A large, flat tryptophan side chain sits on a short helix at one side of the binding site of this target, a PDZ domain-containing protein from a Chloroflexota bacterium. The binder is a 63-residue minibinder with two helices and a short tail. All structures and binding changes described here are computed, and none is measured in a laboratory.

Target: MVGVEGMGYAISINFANSIIEQLITKGYVVRPWLGVALHSVNQWLALRYDLATDKGAFITNVASDSPADEAGLAPGDVIVGINDTEISTAEDLIQAIHSSQIDQVVKITFWRSDNKNITYATLAESPPP

Starting binder: QSYEEIYYEIKLEAFRAMESLKNYMEKVIDKLAEKGLPEEDREKLFDIFIRFFEIMIKFQFFF

Co-folded model of the target and the binder:
Amino acid sequence: MVGVEGMGYAISINFANSIIEQLITKGYVVRPWLGVALHSVNQWLALRYDLATDKGAFITNVASDSPADEAGLAPGDVIVGINDTEISTAEDLIQAIHSSQIDQVVKITFWRSDNKNITYATLAESPPP
Amino acid sequence: QSYEEIYYEIKLEAFRAMESLKNYMEKVIDKLAEKGLPEEDREKLFDIFIRFFEIMIKFQFFF
């Protein structure tokens, strides 16, 4: 499934073994978390889903009982802002979430159909993997 | 480098690899469409991209 471009991010076997050993002994990373599965908007997704914007973080799923779920975010929404930061890609949103703090309330600006909306989410601790 | 940082890096790199694959597929299909394909063939390329994307979202990374 994962294609040719994914191979360009190769990790050495020694580095990979070190990562695996640490994962076994310590558990998981705790970071600020919204609970969304995301992909960057592109022309084909904008056309397929009749999106109001050609940029943003397109939500493909929302984790149950997550901050995003409690905030009323749903699959098909396109996040275009968090607080004062404009969101053009999924990476933009991921970086903004991880630069925030656990329990921080963030203002989410998003498109749903032709309507630009605002909601507020309280970021949580990332769940165990 | 802590375990939490390493696990986060692996998750983020896996996400980036999926985004890169999506972008590569888009680029290839766009180049084929630029060769003046009829509308019917352009629709087929669009359907291929959407099917590929729908498979990709099954490998969910929550943030």

That tryptophan is the target's Trp44, which the binder surrounds with Glu26, Ile29, Phe46 and Phe49. The binder's tail lies along the target's strand at Val36 and Ala37. Every substitution is in the binder, and each mutant is made from and compared with the best design so far.

What does Y24V do in the first helix?

Prediction: The mutant is far less likely to bind, by the model, which cannot place it reliably. Tyr24 has no lasting contact with the target, so the interface offers no explanation. Valine is smaller and a poorer helix former, and may unsettle the binder's fold.

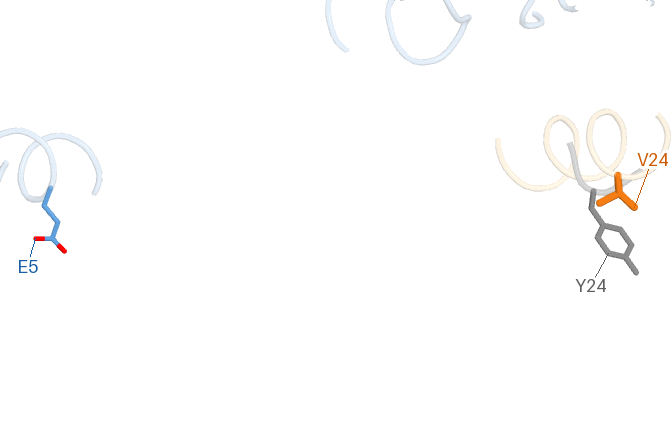
Y24V near the target's Glu5, with the old side chain gray, the new one orange and target residues blue. Only one of the repeated predictions is pictured each time, with dashes for its possible hydrogen bonds; the discussion ignores those that don't recur across predictions.

How do L12R and E13D in the first helix fare with Q60E in the tail?

Prediction: The calculation strongly disfavors them and finds no dependable complex. Before the change, Leu12 grazes the target's Ile94, Glu13 makes no steady contact, and Gln60 hydrogen-bonds to the target's Asn61. A charge beside nonpolar Ile94 could be costly, but no single substitution can be blamed.

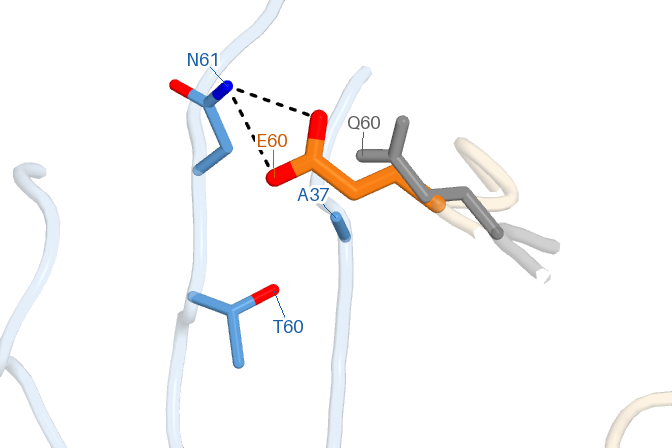
Q60E beside the target's Ala37, Thr60 and Asn61.

What about A33V in the first helix, with Q60P and F62Y in the tail?

Prediction: Predicted affinity is higher, and all three are carried forward. Position 33 stays off the interface. Pro60 still rests against the target's Asn61, without glutamine's hydrogen bond, and may stiffen the tail. Tyr62 loses a backbone hydrogen bond to the target's Trp33 but keeps the ring's other contacts and adds Gly35.

Elsewhere, the binder's Glu54 gains a salt bridge to the target's Arg48, while hydrogen bonds from the binder's Glu19 to His39 and Asp30 to Trp44 disappear. The credit cannot be divided.

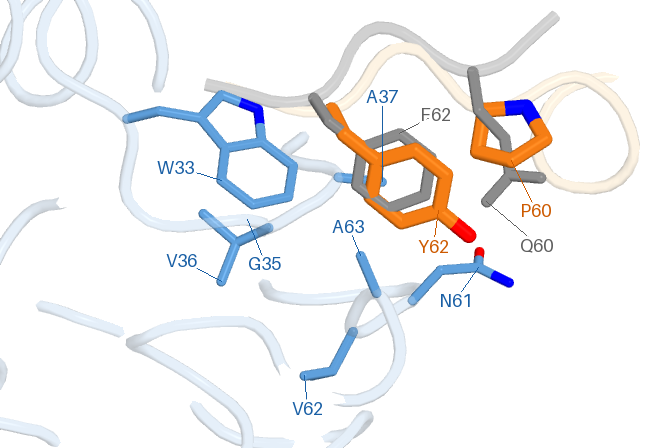
F62Y and Q60P with the target's Trp33, Gly35 to Ala37, and Asn61 to Ala63.

What happens with E4Y, near the start of the first helix?

Prediction: This mutant is predicted to bind far more weakly, and its placement is uncertain. Glu4 lies against the target's Val29. A bulky ring might crowd this corner, where the binder already has Tyr3 and Tyr7, but there is no trustworthy structure to confirm it.

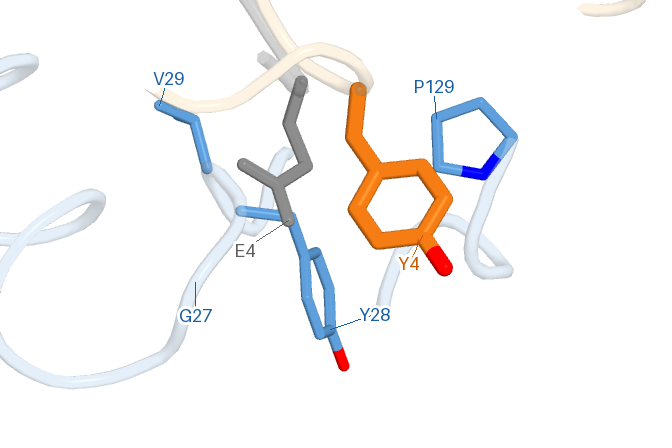
E4Y near the target's Gly27, Tyr28, Val29 and Pro129.

What comes of combining Y7W, R16I and E26H along the first helix?

Prediction: Modelled affinity falls steeply, and no convincing pose emerges. All three original residues touch the target: Tyr7 leans on Pro129, Arg16 forms a salt bridge with Glu91, and Glu26 hydrogen-bonds to Asn42 and Gln43. Isoleucine cannot make a salt bridge and histidine lacks glutamate's negative charge, so several losses may add up.

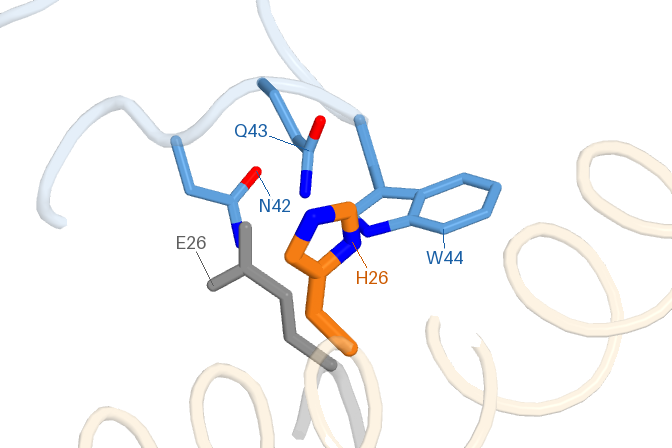
E26H by the target's Asn42, Gln43 and Trp44, with the mutant laid onto the earlier design's pose.

How does E26L fare alongside E54A and M56F in the second helix?

Prediction: By the model, binding becomes much less likely, with no reliable arrangement of the chains. Leucine cannot reproduce Glu26's hydrogen bonds, and alanine cannot pair with the target's Arg48 as Glu54 does. Met56 only brushes the target's His39. Removing both carboxylates is a plausible cause, though this mutant isolates neither.

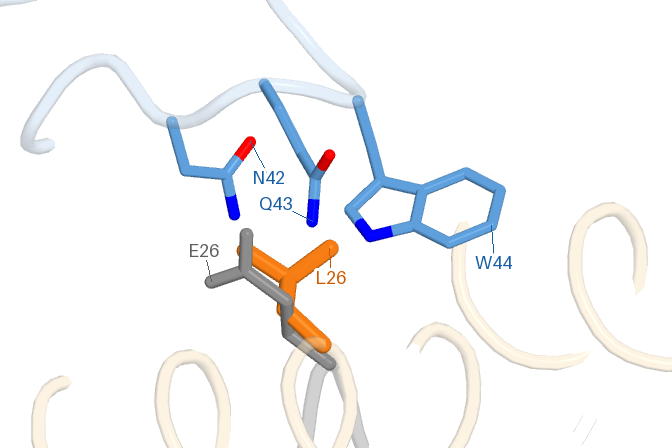
E26L by the target's Asn42, Gln43 and Trp44, with the mutant superimposed on the earlier design's pose.

What is the effect of R42Q in the second helix?

Prediction: The calculation favors it, and it joins the best design so far. Neither arginine nor glutamine holds a contact with the target here, so the contacts do not explain the gain. Removing a positive charge may act indirectly.

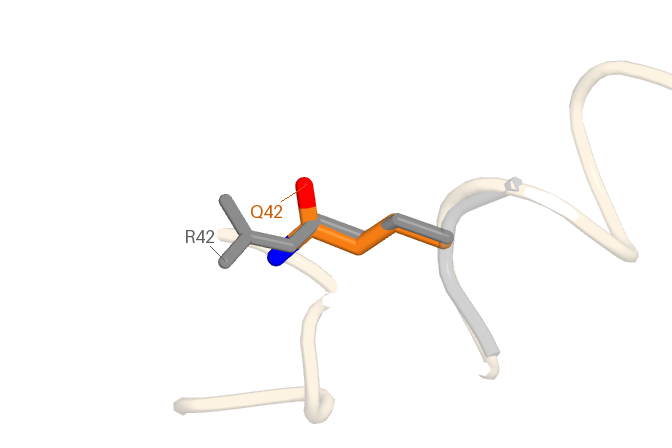
R42Q, with no target residue close enough to be drawn.

What about Y3P and K22L in the first helix, with F61L in the tail?

Prediction: The mutant is predicted to bind more tightly, and all three substitutions are kept. Pro3 gives up tyrosine's contact with the target's Pro129, and Leu61, like the phenylalanine before it, only skims the target's strand. Leu22 trades lysine's hydrogen bond to the backbone of the target's Ser40 for contact with His39, whose ring can suit a nonpolar neighbor.

The binder's Glu19 also regains its hydrogen bond to His39, and Glu26 adds one to the backbone of Gln43, although the binder's Ile57 leaves His39. This rearrangement may help, but the gain belongs to the set.

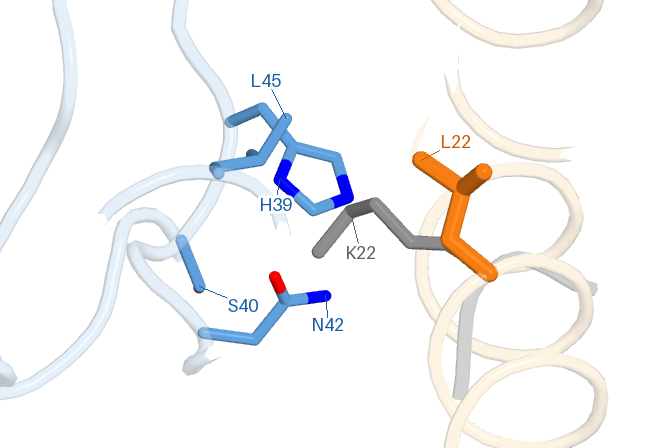
K22L among the target's His39, Ser40, Asn42 and Leu45.

What does E4Y do on this newer background?

Prediction: Predicted affinity is essentially unchanged, so Glu4 stays. Tyrosine touches the target's Tyr28 and Pro129 as glutamate does, and adds a hydrogen bond to the target's Ser126 with no evident benefit. The contrast with the earlier E4Y mutant shows that context matters. Perhaps replacing Tyr3 leaves more room.

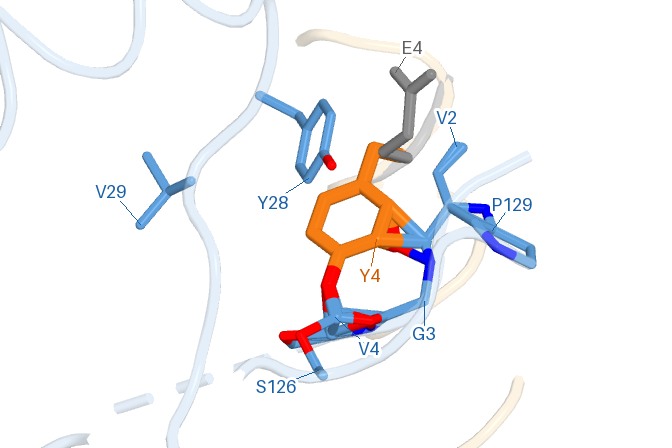
E4Y near the target's Tyr28, Val29, Ser126 and Pro129.

How do E5Q, Y8L and E54D fare across the two helices?

Prediction: They are disfavored by the calculation. Gln5 loses glutamate's faint contacts with the target's Ile19 and Leu23. Leu8 still meets the target's Arg31 but loses tyrosine's packing and hydrogen bond with His98. Asp54, a carbon shorter than glutamate, makes neither the salt bridge to Arg48 nor the hydrogen bond to the target's Tyr49. Either loss could outweigh the backbone hydrogen bond that Tyr62 gains with Trp33.

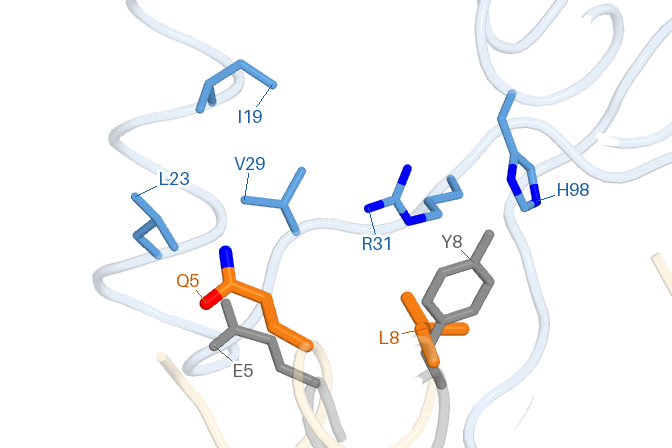
Y8L and E5Q with the target's Ile19, Leu23, Val29, Arg31 and His98.

What does M56F do by itself?

Prediction: The model rates this mutant less likely to bind. Met56's light touch on the target's His39 vanishes with phenylalanine. So small a contact explains little, and the rigid ring may simply fit the binder less well than flexible methionine.

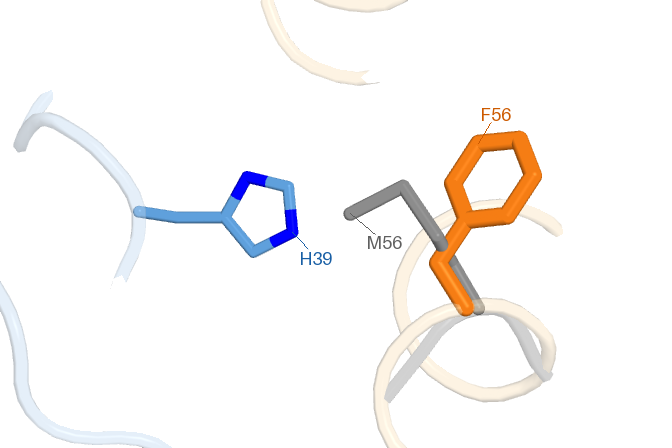
M56F near the target's His39.

What follows from F53H in the second helix?

Prediction: Predicted affinity is lower. Phe53 nestles among the target's His39, Leu45, Tyr49, Phe58 and Thr60. Histidine adds hydrogen bonds to His39 and Tyr49 but loses Phe58 and Thr60. The binder's Met56 settles against His39, while the Glu19 bond to His39 and the Glu54 salt bridge are lost. This pocket appears to prefer a nonpolar ring to extra hydrogen bonds.

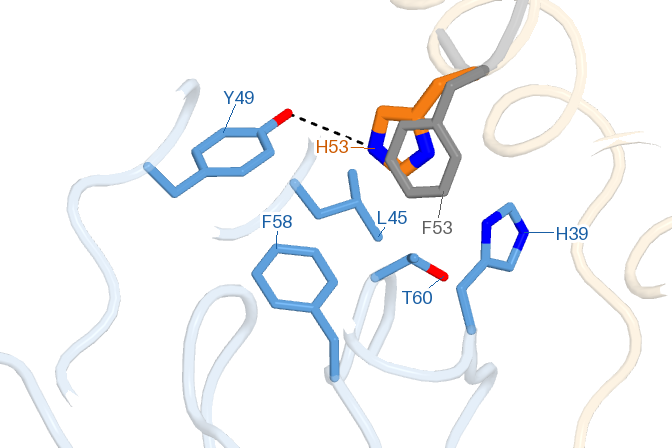
F53H among the target's His39, Leu45, Tyr49, Phe58 and Thr60, with the old binder laid onto the new pose.

What about E4Q, L12I and E54M together?

Prediction: Binding is predicted to be weaker. Gln4 shifts from the target's Pro129 toward Gly27 and Val29, keeping Tyr28, and Ile12 grazes Ile94 as leucine does. Uncharged Met54 loses the links to Arg48 and Tyr49, retaining only a slight touch on the latter. That is the clearest chemical loss, though not isolated here.

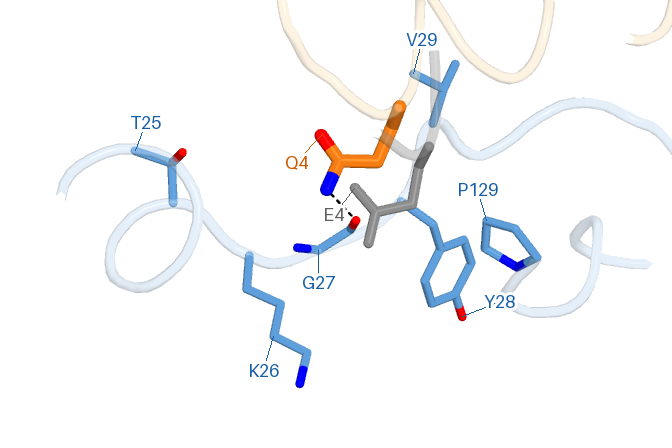
E4Q by the target's Gly27, Tyr28, Val29 and Pro129.

What does E26A do alone?

Prediction: The calculation disfavors it. Glu26 lies against the target's Asn42, Gln43 and Trp44, and hydrogen-bonds to Gln43's side chain and backbone. Alanine makes no such bonds and scarcely reaches Asn42 and Trp44. Length and polarity both seem useful here, consistent with the mutants carrying histidine or leucine.

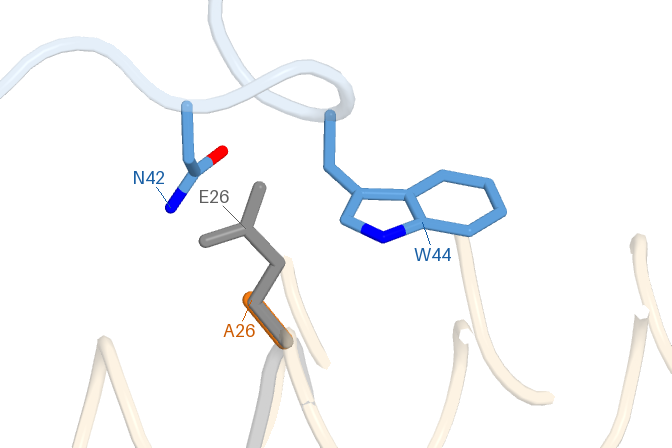
E26A beside the target's Asn42 and Trp44, with the old binder placed on the new pose.

How do E4T, I50N and Y62I fare as a set?

Prediction: This mutant is much less likely to bind, by the model. Thr4 keeps the target's Tyr28 but loses Pro129. Asn50 still meets Arg48, putting a polar amide where isoleucine offers a nonpolar surface. Ile62 no longer reaches the target's Val62 and Ala63, which tyrosine's ring covers. Poorer packing may explain the drop, but the shares are unknown.

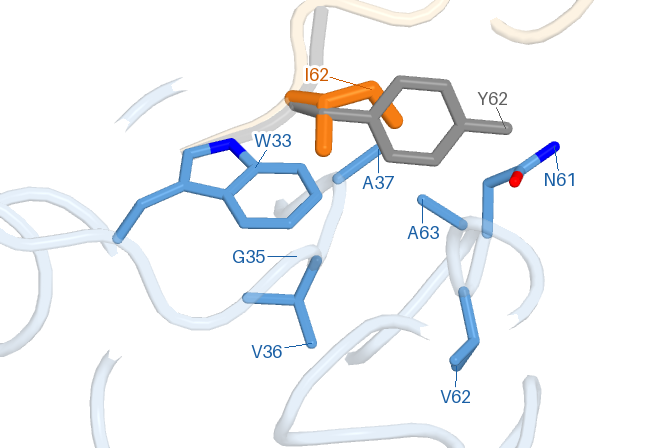
Y62I with the target's Trp33, Gly35 to Ala37, and Asn61 to Ala63.

What does E54M do on its own?

Prediction: Predicted affinity is much lower. The salt bridge to Arg48 and hydrogen bond to Tyr49 are lost, and the binder's Pro60 leaves Asn61. New bonds from the binder's Glu5 to the target's Val29 backbone and Arg31 do not compensate. With the aspartate mutant, this suggests that position 54 needs both charge and reach. The contacts do not show why E54M costs less alongside E4Q and L12I.

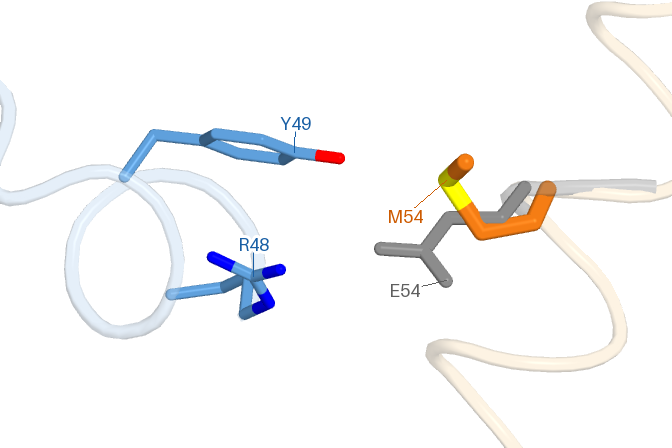
E54M beside the target's Arg48 and Tyr49.

The best design overall carries Y3P, K22L, A33V, R42Q, Q60P, F61L and F62Y. It is predicted to bind far more tightly than the starting binder, with a confidently modelled interface.

Final binder: QSPEEIYYEIKLEAFRAMESLLNYMEKVIDKLVEKGLPEEDQEKLFDIFIRFFEIMIKFPLYF

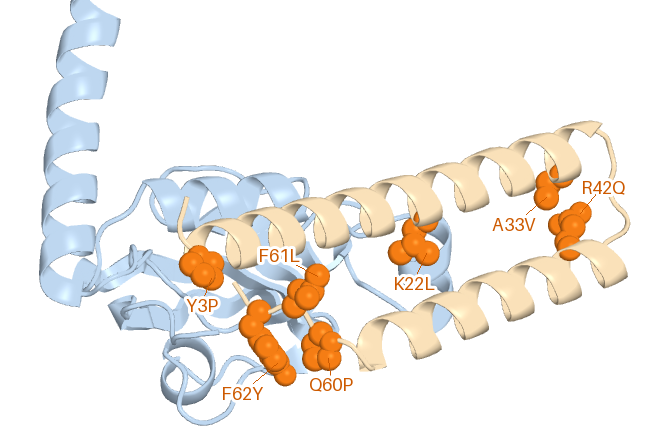
The whole final complex, with the target pale blue, the binder pale orange and side chains that differ from the start as orange spheres.

What, then, does this target want from a binder?

The predictions most directly favor glutamate at binder position 54 for the target's Arg48 and Tyr49, glutamate at 26 for Gln43, and phenylalanine at 53 for the pocket by Leu45 and Phe58. Combined mutants suggest, less firmly, an aromatic ring at 62 near Trp33, tyrosine at 8 for His98, arginine at 16 for Glu91 and leucine at 22 for His39.

Other binder contacts persist but are never varied: Ile29, Phe46 and Phe49 around Trp44, Phe15 against Ile94, Glu19 at Ser40, and the Phe63 backbone bonded to the target's Leu34, Gly35 and Val36.

The predictions argue against shortening or neutralizing the glutamates at 26 and 54, a polar ring at 53, phenylalanine at 56 and valine at 24. They also favor glutamine over arginine at 42, so positions away from the interface deserve attention too.